Fitting a nanobody to an anti-sigma factor antagonist

The site in question, on an anti-sigma factor antagonist from an Actinomycetota bacterium, poses a problem of mixed chemistry. Its helices and loops set oily side chains among serines, threonines and a few charges. Covering the oily groups releases water, but covering the polar ones can cost them their hydrogen bonds. Which side chains should a nanobody bring to such a surface? All the structures and outcomes here are computed, from models of the complex assessed where the chains meet, and none is measured.

The target sequence: MPWADDIAIFCQGRAMELDVSSRVGGSGARVNILRCSGNLDLETVDIFTGAALPLLETDGKPLIVDLSGVSFIDSMGLSGLIAALSHAREVELGLDLVVNTERVSRLLSLTGVDVLMPIHESLQGALASN

The starting nanobody: QVKLEESGGGLVQAGRSLRLSCAASEHFSNLLAIGWFRQAPGKERESVAVIHIIGGITSYADSVKGRFTISRDNAKKTLYLQMNSLKPEDTAVYYCAALPLRSRGDFSWGQGTQVTVSS

Backbone model:
């Protein structure tokens, strides 16, 4: 029940917006998409994980995290991505990222995250691979 | 700021092994990630092996998979890199680097240790 945390709806004044949707991937199976906009950091990471983890644990579908709208990410935001990956591995589901900004791409490369999960330049590419 | 000090570099013949050590000034529980990076002459610095403390996930560059092993001793606050079957292309300055949990994405870097692999 999403009553405790109006999770799919962005509140005015927050630095991050989330949008949850579902699409058919290249394999013909449904894939969840979590689109993030704004900042992924200490102040927003719990909002991100509060949306991402249930999609992996209760819905049982692969997840695409679309970071194309993210303009800033720090180490706390990165910890949220790694937590999501850890959960995806526990439940044997795929986790793919969409990244098209230099700041996010550079952080993922510097931390080695880019060798842990697929990274795509577009949502279309991520869907085609699913 | 995390202080990092590498040791164990040197000259070694191809096919042989080296073990690098990195002493950290903080417990690893205060870190998001800690790892080894290298920079060969004329090349960009690249990740070699990284432990992501959150999630317990380890990553390796494709060029070193199966030959290098990253490990740590939490009590000693020490990170290791076991480098087996060394090749001339592994010649580089090797850096220990850590990303604190409460950073803005900036790594703290050691001074580096030279590894030279002769044929």
């Amino acid at each position: 029940m999403p009553w405790a945390d109006d999770i799919a709806i962005f509140c005015q004044g927050r630095a991050m917006e989330l949008d949850v949707s579902s699409r058919v991937g290249g394999s013909g199976a449904r894939v969840n998409i979590l689109r993030c906009s704004g900042n992924l950091d200490l102040e927003t990471v719990d909002i991100f994980t509060g949306a991402a983890l249930p999609l992996l644990e209760t819905d049982g579908k692969p997840l695409i995290v679309d970071l194309s709208g993210v303009s800033f990410i720090d180490s706390m935001g990165l910890s949220g991505l790694i937590a999501a990956l850890s959960h995806a591995r526990e439940v044997e589901l795929g986790l793919d990222l969409v990244v098209n900004t230099e700041r996010v791409s550079r952080l993922l490369s510097l931390t080695g995250v880019d060798v842990l999960m697929p990274i795509h330049e577009s949502l279309q590419g991520a869907l085609a691979s699913n | 700021q995390v202080k990092l000090e590498e040791s164990g570099g040197g000259l070694v013949q191809a096919g042989r092994s080296l073990r690098l050590s990195c002493a950290a000034s903080e417990h690893f529980s205060n870190l998001l990630a800690i790892g080894w990076f290298r920079q060969a002459p004329g090349k960009e610095r690249e990740s070699v092996a990284v432990i992501h403390i959150i999630g317990g996930i380890t990553s390796y560059a494709d060029s070193v998979k199966g030959r290098f092993t990253i490990s740590r001793d939490n009590a000693k606050k020490t990170l290791y890199l076991q480098m087996n079957s060394l090749k001339p292309e592994d010649t580089a300055v090797y850096y220990c680097a850590a990303l604190p949990l409460r950073s803005r994405g900036d790594f703290s870097w050691g001074q580096g240790t030279q590894v030279t692999v002769s044929s």

Residues are numbered sequentially along each chain, not by an antibody scheme. Each mutant is made from the running best, initially the starting nanobody.

The first mutant changes Leu99 to Gly in CDR3. The starting design has no reliable placement on the target, so we cannot say what the leucine touches. How would you describe the predicted impact on binding? Negative, most likely. The mutant cannot be placed reliably either, and contacts offer no explanation. Leu99 stays.

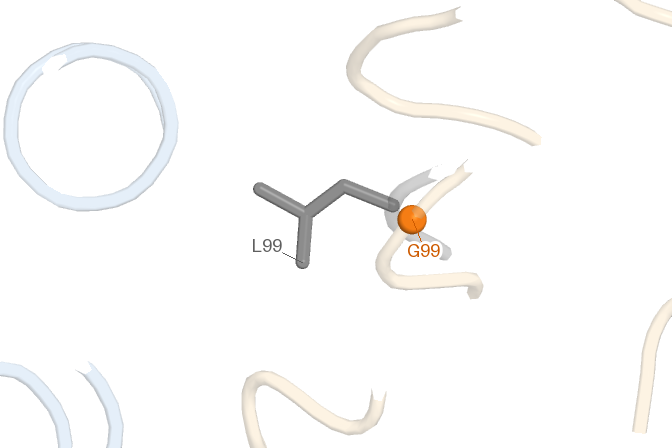
Leu99 to Gly, with the old binder laid onto the new pose, the old side chain gray and the new residue orange; target residues, blue in these close-ups, are too distant to appear. Each close-up shows one of several predicted models, with close polar atoms joined by dashes; some don't hold up in repeat predictions, and the text doesn't count them.

In CDR2, His52 likewise has no known partners. Is the His52 to Phe mutant predicted to hold the target as well as before? Yes, and even better. The nanobody now takes a definite position, with Phe52 against the target's Ile82, Thr111, Val113 and Leu116. This largely hydrophobic patch probably welcomes a ring without histidine's polar nitrogens. The mutant becomes the running best.

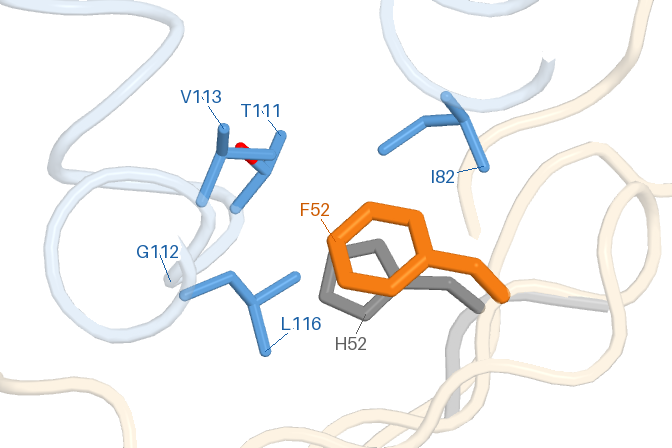
His52 to Phe, beside target residues Ile82, Thr111, Val113 and Leu116.

Leu32, in CDR1, rests against the target's Ser75, Leu78 and Ser79. How is modelled binding affected by Leu32 to Ala? Positively. Alanine keeps only the Ser75 contact, but the binder's Ile54, Ile57 and Arg104 gain packing against the target's Ser79, Ile82 and Phe72, respectively. Removing bulk may let the neighboring loops settle closer. Ala32 is carried forward.

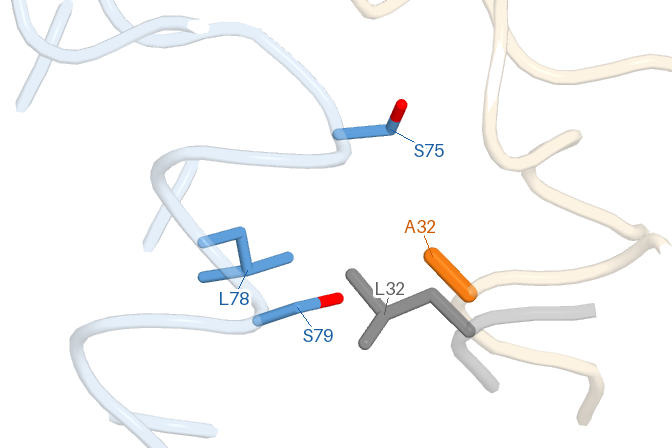
Leu32 to Ala, with target residues Ser75, Leu78 and Ser79.

Now take Ile57 to Gly together with Leu101 to Thr. Ile57 in CDR2 lies against the target's Ile82, Leu85, Ser86 and Leu116, while Leu101 in CDR3 covers target Met76 and hydrogen-bonds through its backbone to target Ser75. Might this mutant be expected to bind more poorly? Yes, much more poorly. It no longer has a dependable position on the target. Lost hydrophobic surface is a plausible cause, though the blame cannot be divided between the mutations. Both are dropped.

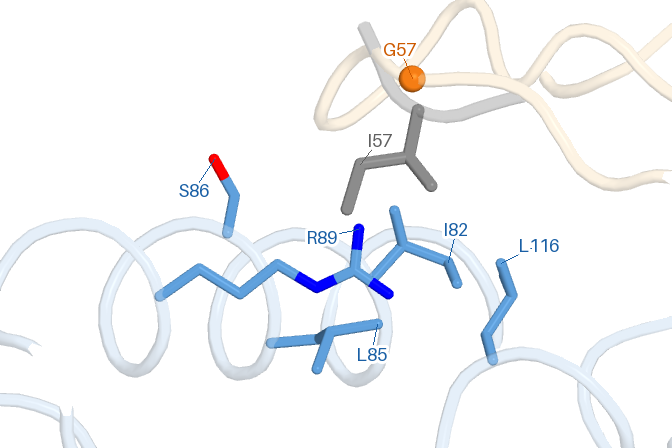
Ile57 to Gly, with the mutant laid onto the earlier design's pose, near target residues Ile82, Leu85, Ser86 and Leu116.

The binder's Ala32 sits against the target's Ser75. Is the nanobody improved by Ala32 to Ser? It appears not; predicted binding worsens. Serine hydrogen-bonds to the backbone of target Ser75 and to target Ser79, but these bonds may not repay the cost of stripping water from its hydroxyl. Alanine remains.

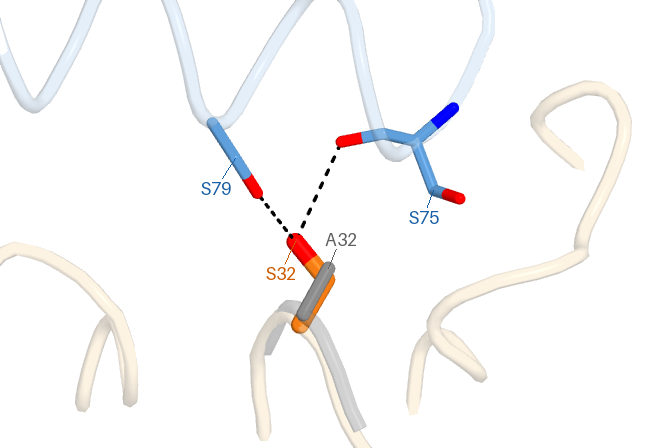
Ala32 to Ser, with target residues Ser75 and Ser79.

The binder's Phe52 contacts the target's Ile82, Thr111, Val113 and Leu116. Is the Phe52 to Tyr mutant a predicted improvement over the running best? No, it is a large step backward. Tyrosine hydrogen-bonds to the backbone of target Thr111 and Val113 and still meets Ile82, Val113 and Leu116, but the binder's Phe37 and Phe107 both lose their hold on target Leu110. Accommodating the hydroxyl probably shifts the nanobody at the expense of packing elsewhere. Phe52 stays.

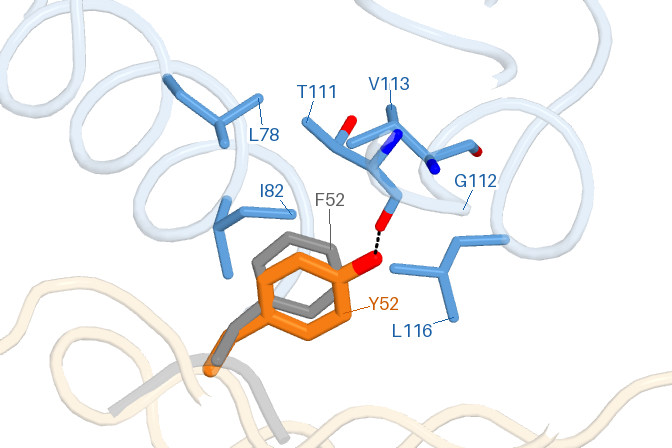
Phe52 to Tyr, among target residues Ile82, Thr111, Val113 and Leu116.

Arg104, in CDR3, leans on the target's Phe72. What impact would you expect Arg104 to Gly to have on binding? A negligible one, most likely. Glycine only grazes the target's Phe72 and Asp74, which suggests that the arginine's contact is worth little. The running best keeps Arg104.

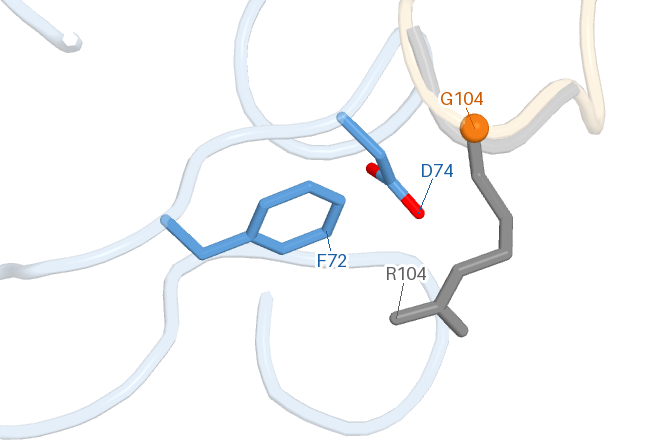
Arg104 to Gly, near target residues Phe72 and Asp74.

Consider Gly56 to Asp, Pro100 to Ser and Arg102 to Tyr together. Gly56 in CDR2 has no lasting target contact. In CDR3, the backbone of Pro100 hydrogen-bonds to the target's Ser75, which Arg102 just brushes. Does this mutant hold on as well as before? Yes, and it is predicted to hold better. Asp56 still has no steady partner, Ser100 keeps the backbone bond, and Tyr102 packs against target Met76, although the binder's Ser103 loses a backbone bond to target Ser75. An aromatic ring suits methionine's sulfur-bearing side chain and may help, but no mutation is tested alone. All three are carried forward.

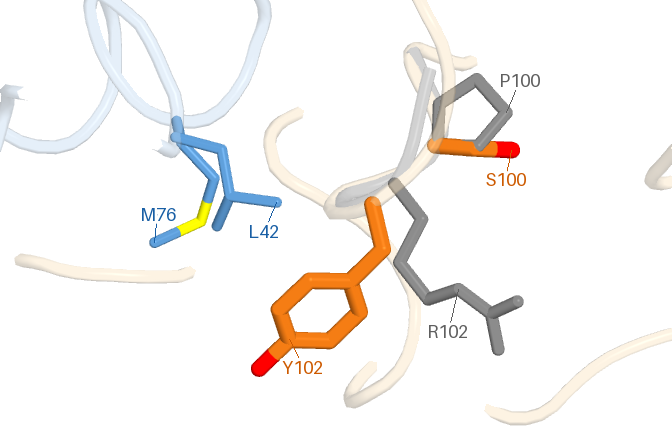
Arg102 to Tyr and Pro100 to Ser, with target residues Leu42 and Met76.

Another mutant combines Ala32 to Leu, Phe52 to His and Ser100 to Pro, each a starting residue restored. Ala32 touches the target's Ser75, Ser100 bonds to it through its backbone, and Phe52 occupies the patch around target Val113. How is predicted binding affected? Negatively, and greatly so. Leu32 reaches the target's Ser75, Met76 and Ser79, while Pro100 hardly meets Ser75. His52 touches target Ile82 and Thr111 and bonds to the latter's backbone, but gives up Val113 and Leu116. The binder's Ile57 also leaves target Ile82. The result agrees with the earlier single mutations at 32 and 52, without isolating any cause. The running best stands.

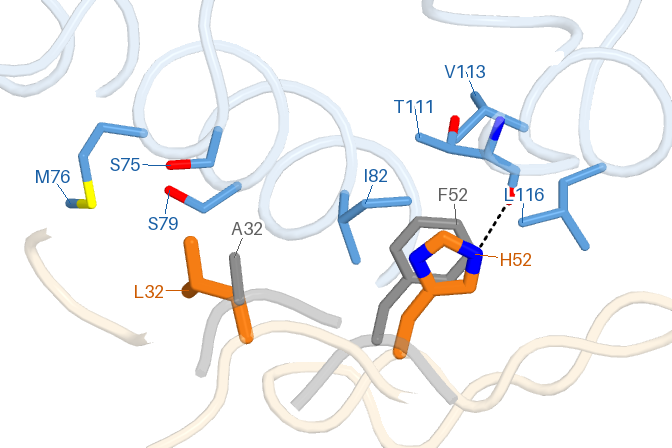
Phe52 to His and Ala32 to Leu, with target residues including Ser75, Ser79, Ile82 and Val113.

Might Phe52 to Leu, which replaces the ring lying against the target's Ile82, Thr111, Val113 and Leu116, be expected to weaken binding? Yes, far poorer binding is expected. Leucine touches the same residues. The binder's Ile54 takes over from Ile57 on target Ile82, while its Ser59 gains contact with target Val115 and its Ser103 a backbone bond to target Ser75. These contacts do not explain so large a loss. Taken with histidine and tyrosine, the result suggests that the patch needs a side chain that is broad, flat and wholly nonpolar. Phe52 is retained.

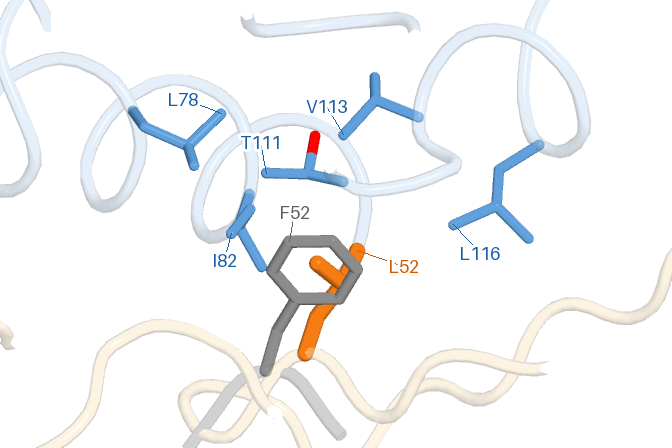
Phe52 to Leu, with target residues Leu78, Ile82, Thr111, Val113 and Leu116.

In the running best, Arg104 now only skims the target's Phe72 and Asp74. Is the binder improved by Arg104 to Asp? It appears not; predicted binding hardly changes. Aspartate lightly touches the target's Phe72, Ile73 and Asp74, and the binder's Ser103 gains backbone hydrogen bonding with target Ser75. Since both removing and reversing the charge matter little, position 104 probably lies at the wet edge of the interface. Arginine stays.

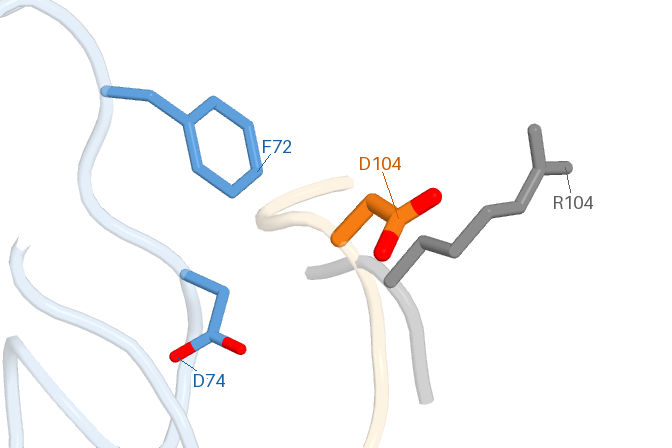
Arg104 to Asp, near target residues Phe72 and Asp74.

Phe107, in CDR3, covers the target's Leu110 and Thr111. Does Phe107 to Leu improve on the running best in modelled binding? No, it is a step backward. Leucine keeps target Leu110 but loses Thr111, presumably because it lacks the ring's reach. Phe107 is kept.

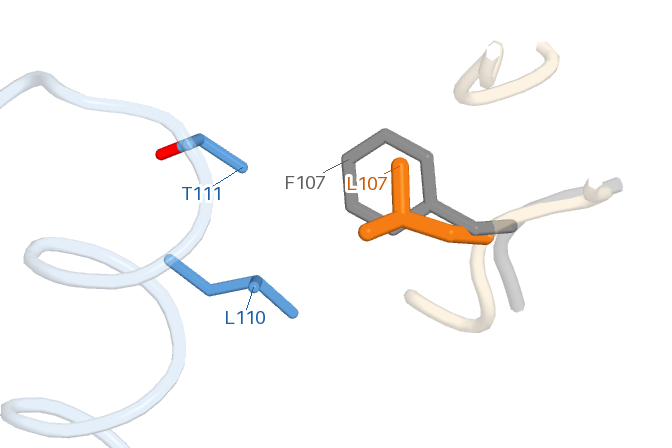
Phe107 to Leu, with target residues Leu110 and Thr111.

Gly105, also in CDR3, makes only glancing contact with the target's Ser75. How would you describe the predicted impact of Gly105 to Arg? Negative, most likely. Arginine adds packing against the target's Phe72 and Asp74, so the contacts do not account for the decline. The loop may need a backbone shape that glycine adopts more easily. Gly105 remains.

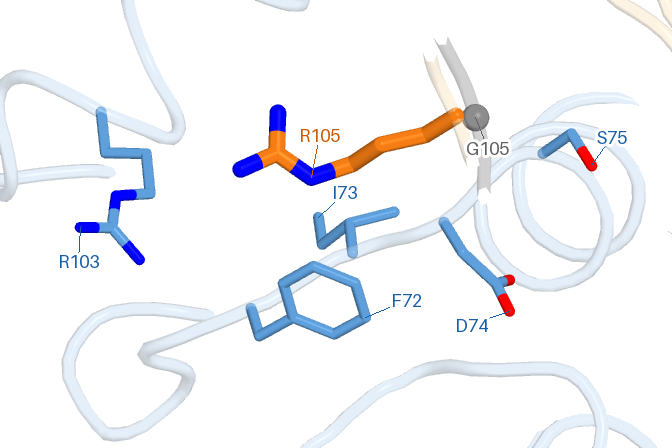
Gly105 to Arg, with target residues including Phe72, Asp74 and Ser75.

Suppose we combine Ala32 to Thr, Ile57 to Asp and Tyr102 to Leu. On the target, Ala32 meets Ser75, Tyr102 meets Met76, and Ile57 spans Ile82, Leu85, Ser86 and Leu116. Is the mutant expected to hold on as well as before? No, it is predicted to hold far less well, and it cannot be placed with any certainty. A carboxylate facing hydrophobic side chains is a natural suspect, but the other mutations may contribute too. None is kept.

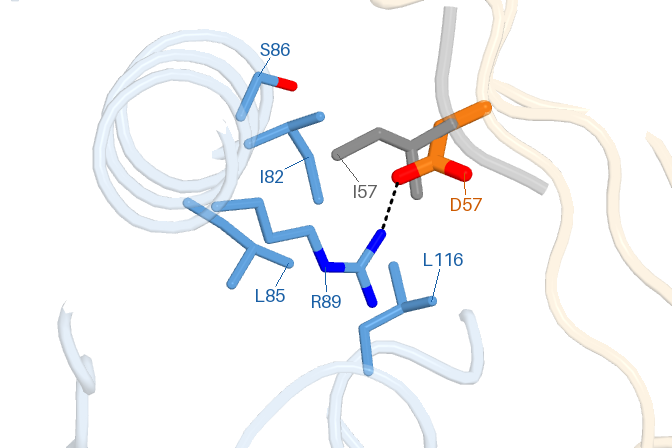
Ile57 to Asp, with target residues Ile82, Leu85, Ser86, Arg89 and Leu116.

Ala33 in CDR1 has no consistent target contact, and Thr58 in CDR2 scarcely reaches the target's Leu116. How is modelled binding affected by Ala33 to Leu with Thr58 to Ile? Positively. Leu33 packs against target Thr111, while Ile58 still only brushes Leu116. The binder's Ile54 gains contact with target Ile82, its Ser59 bonds to the backbone of target Gly112, and its Ser103 regains a backbone bond to target Ser75. Leucine may fill spare room, though the credit belongs to the pair. Both are kept.

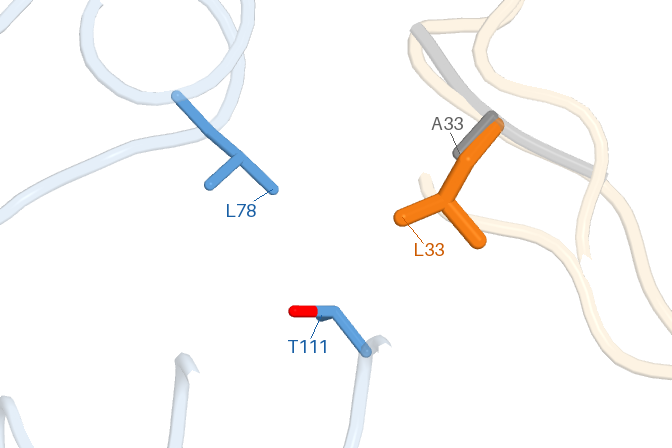
Ala33 to Leu, with target residues Leu78 and Thr111.

This last mutant is the best overall, with a confidently modelled interface and far better predicted binding than the start. It carries Ala32, Leu33, Phe52, Asp56, Ile58, Ser100 and Tyr102.

Its sequence: QVKLEESGGGLVQAGRSLRLSCAASEHFSNLALIGWFRQAPGKERESVAVIFIIGDIISYADSVKGRFTISRDNAKKTLYLQMNSLKPEDTAVYYCAALSLYSRGDFSWGQGTQVTVSS

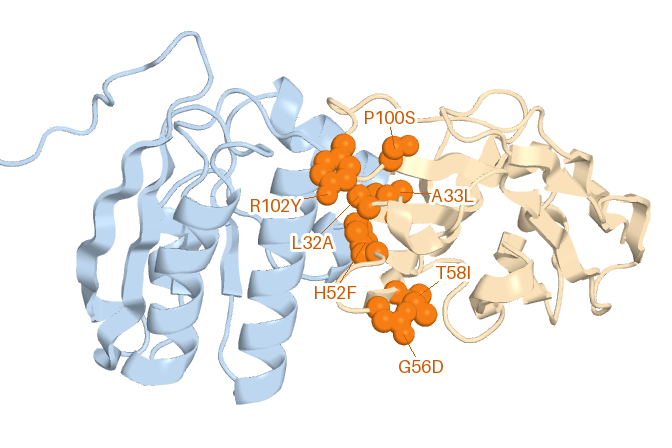
The final complex, with the target pale blue, the nanobody pale orange and the side chains that differ from the start as orange spheres.

What, then, does this target want? The predictions favor hydrophobic cover of its helices, centered on phenylalanine at binder position 52 against the target's Ile82, Thr111, Val113 and Leu116. They also favor phenylalanine at 107, which shares target Leu110 with the framework's Phe37, and a small nonpolar residue at 32 beside target Ser75. The binder's Leu33, Ile54, Ile57 and Leu101 extend the cover, and its Ser100 and Ser103 hydrogen-bond to target Ser75, although their individual worth is untested. Leucine at 99 and glycine at 105 are preferred to the replacements tried, while 104 is tolerant. The predictions argue against bulk or a hydroxyl at 32, polar rings at 52, and leucine in place of phenylalanine at 52 or 107. With less certainty, they also argue against stripping or charging position 57.